Client: My target is a DUF4440 domain-containing protein: MTDAIKKLFEEYEKAFNALEVEKQVALFAEHFISAGPLGSIALGRDEFARMAGKAAQFYRSVGQTSVKILRMDETAISGEYSMVKVRWGATFAKTGNKLIEFDVTYFIQKTGPEPKIIMFIAHQDEERAMKELGLLG

My starting nanobody is: EVQLQASGGGLVQAGGSLRLSCAASRSLFGLFLMGWYRQAPGKQRELVASIFLNGIKSYPDSVKGRFAISRDNAENTVYLQMNSLKPEDTAVYYCNTSDILNISFWGQGTQVTVSS

How does it sit?

Consultant: The structures and binding changes here are all computed, not measured. Numbering runs sequentially along each chain, without an antibody scheme. The binder's CDR3 meets a largely hydrophobic surface including target F16, F48, Y59 and F120. CDR1 leans on the helix carrying target M51, K54 and F58, while binder L33, Y37, L47 and S50 surround target L38.

Client: The first round is L28->V/F52->S. Binder L28 touches target F58, and F52 covers target G39, S40 and I41. Stronger, weaker or unchanged?

Consultant: Predicted much weaker, with no reliable placement. Both side chains shrink, probably giving up hydrophobic contact. We keep the starting design.

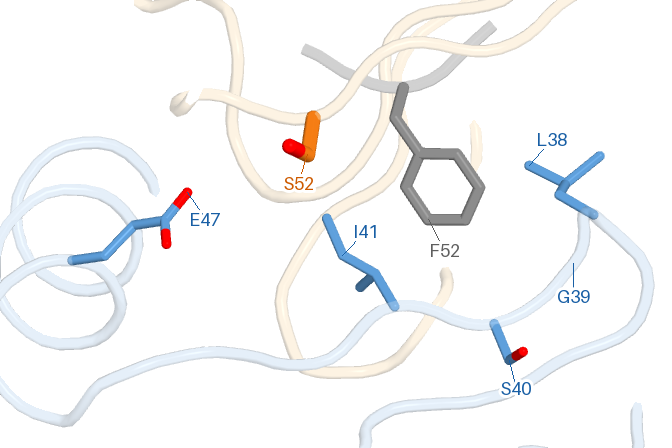
F52->S near target L38 to I41, with the old side chain gray, the new orange and target residues blue. Each close-up shows one of several predicted models, with close polar atoms joined by dashes; the discussion ignores those that don't recur across predictions.

Client: Is G30->Y/L31->K good or bad? Binder G30 makes a backbone hydrogen bond to target K54, and L31 grazes that helix.

Consultant: Bad, the model predicts, and it cannot place the binder confidently. Losing glycine's flexibility may strain the loop.

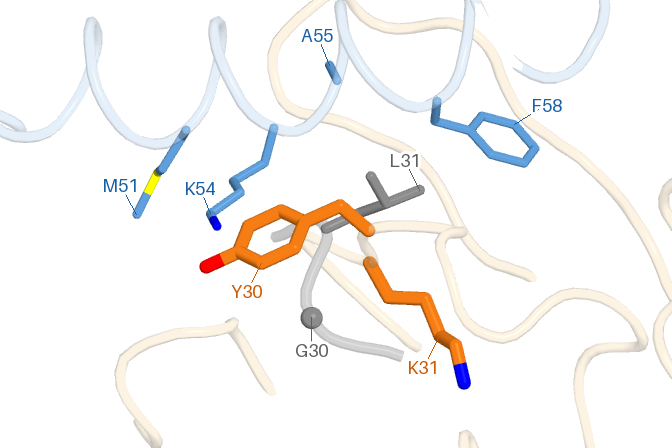
G30->Y/L31->K near target M51, K54 and F58.

Client: Could F32->W/L33->F/D99->A/I100->V boost binding? Binder F32 touches target I41, L43 and M51, and L33 meets target L38. D99 hydrogen-bonds to target Y59, and I100 rests against target F48 and M51.

Consultant: No, predicted binding falls and the pose is uncertain. Alanine cannot make that hydrogen bond, and larger rings may crowd the interface, but no change is isolated.

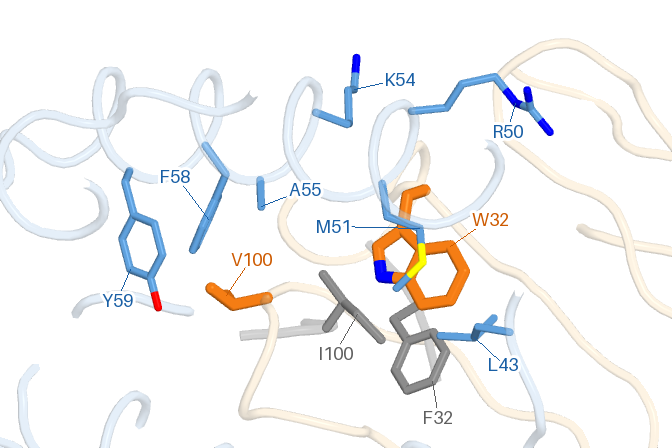
F32->W and I100->V near target L43, M51 and A55.

Client: Where does S50->G/F105->Y fall? Binder S50 hydrogen-bonds to target L38's backbone, and F105 touches target F58 and L135.

Consultant: Predicted stronger, so this becomes the best design so far. Binder Y105 touches target F58 and L133. G50 only brushes target L38, which binder F52 now reaches. Glycine may make room there, though either change could be responsible.

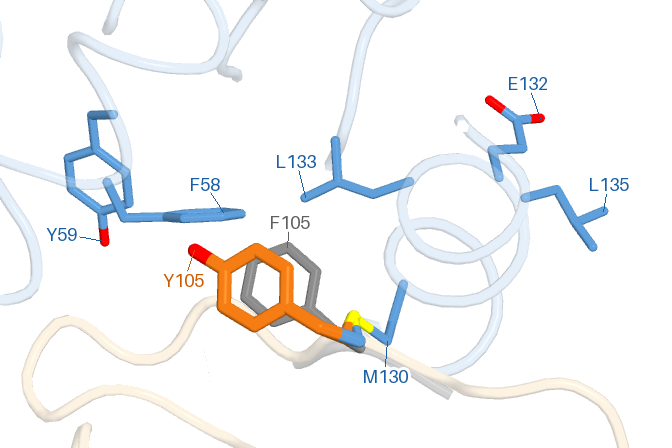
F105->Y near target F58, L133 and L135.

Client: Does L28->I/L31->H/N102->D/Y105->W help or hurt? Binder L28 and Y105 touch target F58, L31 touches target K54, and N102 sits among target F102, V104, F120 and A122.

Consultant: It is predicted to hurt badly, leaving no trustworthy pose. Burying an acid among those nonpolar residues is one plausible cost.

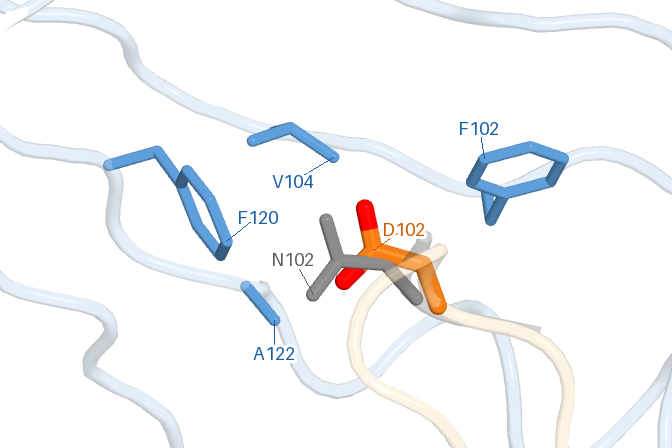
N102->D, laid onto the earlier pose, near target F102, V104, F120 and A122.

Client: Might G50->A/N96->S tighten binding? Binder G50 brushes target L38, and N96 has no consistent contact.

Consultant: No, the model expects weaker binding. Neither new residue holds a contact, binder F52 loses target L38, and CDR3 loses some aromatic neighbors. Even a methyl at binder position 50 may disturb the fit.

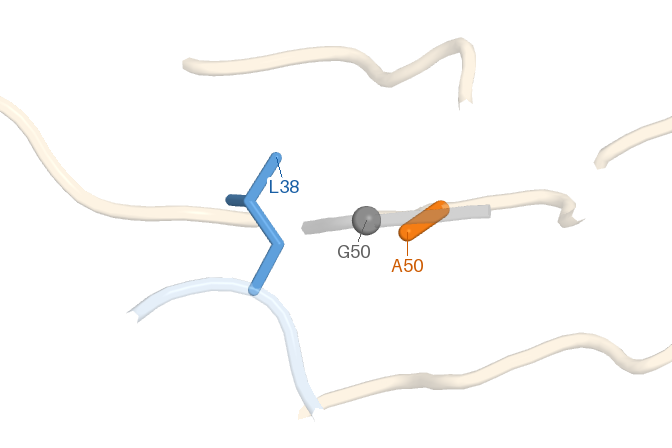
G50->A beside target L38.

Client: How would you class F52->I/S58->G? Binder F52 touches target L38, G39 and I41, and S58 hydrogen-bonds to target L38's backbone.

Consultant: Much weaker in the prediction, with no dependable pose. Isoleucine may cover that stretch less well than a flat ring, and glycine lacks serine's hydroxyl.

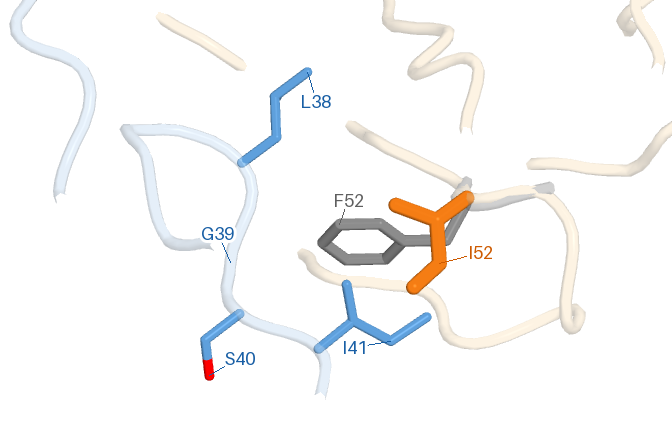
F52->I, laid onto the earlier pose, near target L38 to I41.

Client: Is R26->E/N96->V/L101->M/N102->R good or bad? Binder R26 and N96 have no regular partners. L101 touches target F16, F48 and Y59, and N102 lies by target F120 and A122.

Consultant: Good, by prediction, and all four carry forward. Binder R102 hydrogen-bonds to target S34 and the backbones of S34 and G39. V96 reaches target L38, M101 keeps leucine's partners, and E26 stays free. Binder Y37 and R45 also gain target D125 and E127, respectively. Arginine's long reach to polar atoms probably helps, but the credit is shared.

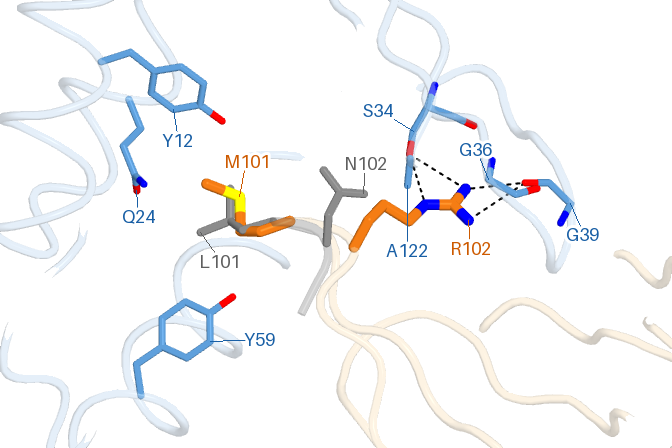
L101->M and N102->R near target S34, G39, Y59 and A122.

Client: Could G35->K/F52->W/S98->W/S104->A raise affinity? Binder G35 and S98 graze target L38, F52 covers target G39 to I41, and S104 hydrogen-bonds to target D125.

Consultant: No, predicted affinity drops sharply, and no pose is convincing. The added bulk probably crowds the target's L38 loop, while alanine forfeits the hydrogen bond.

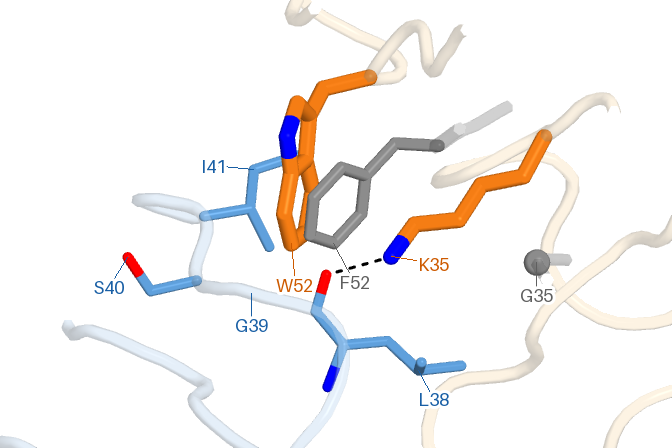
G35->K and F52->W near target L38 to I41.

Client: Stronger, weaker or level for G30->E/L31->D/I103->Y/Y105->L? Binder G30 and L31 lie by target K54. I103 touches target Y59 and F102, and Y105 touches target F58, M130, L133 and L135.

Consultant: Predicted weaker, and the pose shifts. Binder D31 forms a salt bridge with target K54, and Y103 meets target F58, Y59 and A129, but E30 and L105 hold nothing steadily. The lost aromatic packing may outweigh the new charge pair.

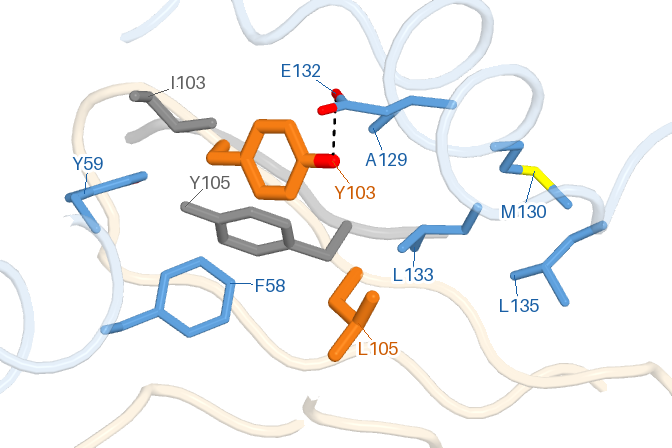
I103->Y and Y105->L near target F58, Y59, A129 and M130.

Client: Is L31->R/S98->F helpful or harmful? Binder L31 touches target K54, and S98 skims target L38 and D125.

Consultant: Very harmful, the model suggests, and it cannot settle on a pose. Arginine may be repelled by target K54, and phenylalanine may not fit where serine sits.

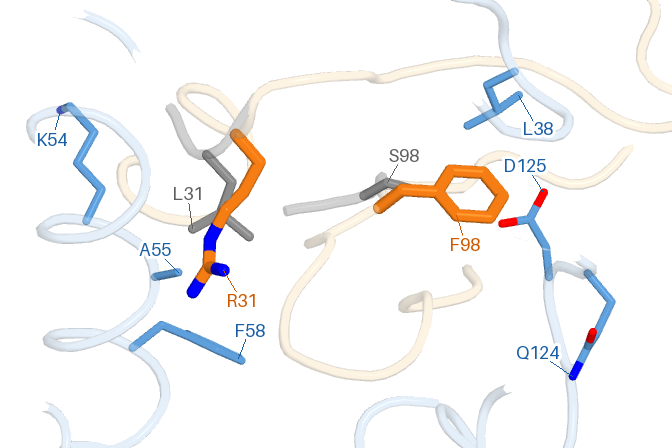
L31->R/S98->F, laid onto the earlier pose, near target L38, K54 and D125.

Client: Might G30->D/F32->I/D99->L/Y105->L improve binding? Binder G30 grazes target K54, F32 spans target I41, L43 and M51, D99 hydrogen-bonds to target Y59, and Y105 sits among target F58, M130, L133 and L135.

Consultant: No, predicted binding is far weaker, and the binder shifts. Its D30 only skims the helix, I32 keeps just target M51, L99 meets target A55 and F58 without the hydrogen bond, and L105 keeps only target F58 and M130. The smaller side chains at binder 32 and 105 probably cover too little.

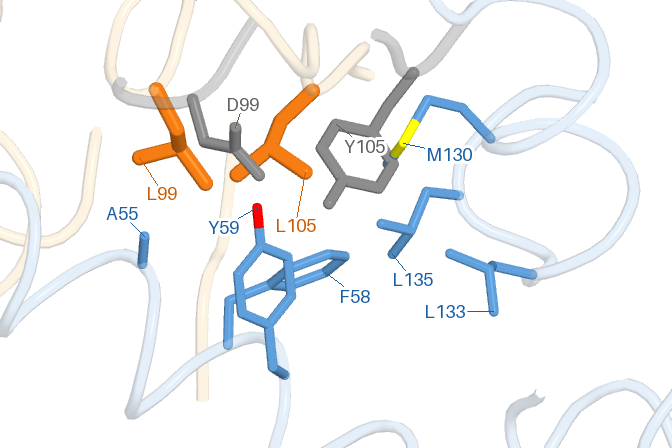
D99->L and Y105->L near target A55, F58, Y59 and M130.

Client: Which way does I100->Y/R102->Y go? Binder I100 touches target F48, M51 and A52, and R102 hydrogen-bonds to target S34 and G39.

Consultant: Toward weaker predicted binding. Binder Y100 gains a hydrogen bond to target Q24 but leaves M51. Y102 bonds to target S34 but loses arginine's backbone bonds, which may matter more than the gain.

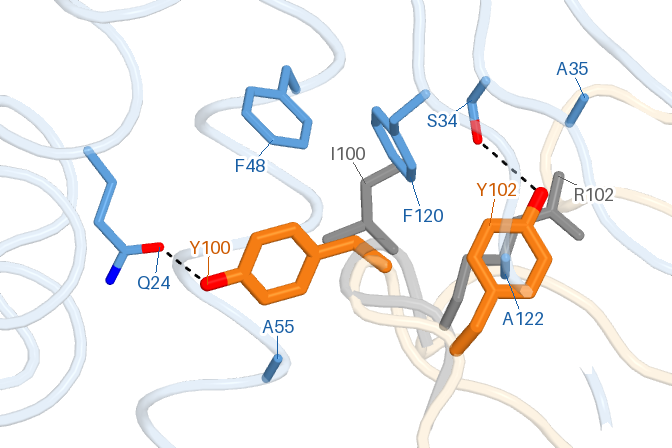
I100->Y/R102->Y near target Q24, S34, F48 and F120.

Client: Good or bad for F29->G/I100->V? Binder F29 has no lasting contact, and I100 touches target F48, M51 and A52.

Consultant: Predicted good, so both carry forward. Binder V100 keeps the same partners, G29 lightly meets the target's K54 helix, and L53 gains target M51. Glycine may let CDR1 settle, though the contacts explain little. This valine also appears in the weaker third round, so its own effect is unclear.

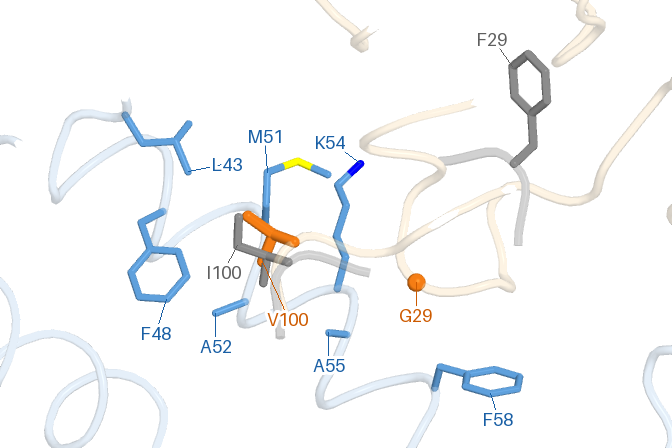
F29->G/I100->V near target F48, M51, K54 and F58.

Client: Could G29->F/G30->N/D99->G/Y105->F strengthen binding? Binder G29 and G30 skim the target's K54 helix, D99 hydrogen-bonds to target Y59, and Y105 touches target F58, M130 and L135.

Consultant: No, the model expects a large loss. Binder F29 and N30 only graze target K54, G99 loses contact, and F105 touches target F58 and L136. Framework bonds to target D125 and E127 also disappear. Losing these polar anchors probably contributes.

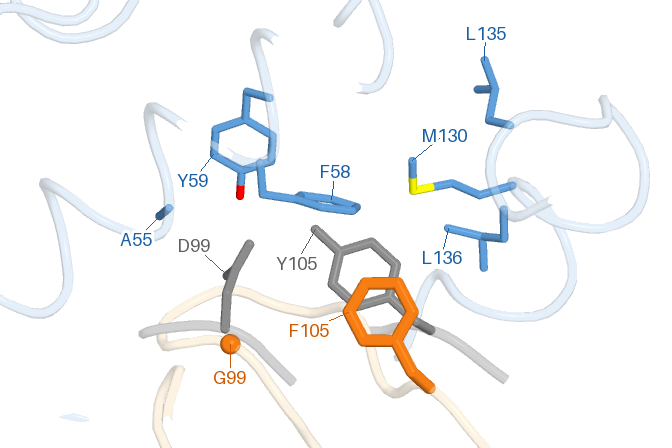
D99->G and Y105->F near target F58, Y59 and L136.

Client: Which design is best overall?

Consultant: The one from round fourteen, carrying R26->E/F29->G/S50->G/N96->V/I100->V/L101->M/N102->R/F105->Y. Its predicted binding is far better than the start's, with moderate confidence in the interface: EVQLQASGGGLVQAGGSLRLSCAASESLGGLFLMGWYRQAPGKQRELVAGIFLNGIKSYPDSVKGRFAISRDNAENTVYLQMNSLKPEDTAVYYCVTSDVMRISYWGQGTQVTVSS

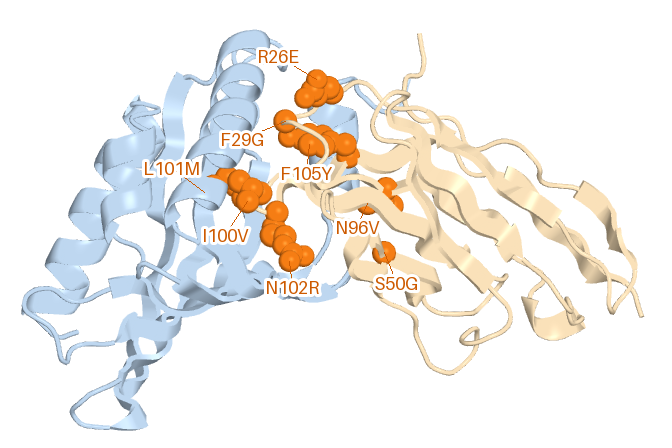
The final complex, target pale blue and binder pale orange, with side chains that differ from the start as orange spheres.

Client: What does this target want from a binder?

Consultant: The predictions favor a hydrophobic center with well-placed polar anchors, though changes always come in groups, so individual preferences are inferences.

In the binder's CDR3, they favor aliphatic V100 and flexible M101 against target F48, I103 against target Y59, and aromatic Y105 by target F58 and M130. Binder R102 donates hydrogen bonds to target S34 and G39, D99 bonds to target Y59, and S104 to target D125.

Binder F32 and F52 supply rings around target I41, while L33, Y37, L47 and V96 enclose target L38, with glycine favored at binder 50. At the rim, binder E26 pairs with target K54, and R45 with target E127.

The predictions discourage bulk at binder 35 and 98, tyrosine at 100, an acid at 102, and replacing binder G30, L31, F32, F52, D99 or Y105.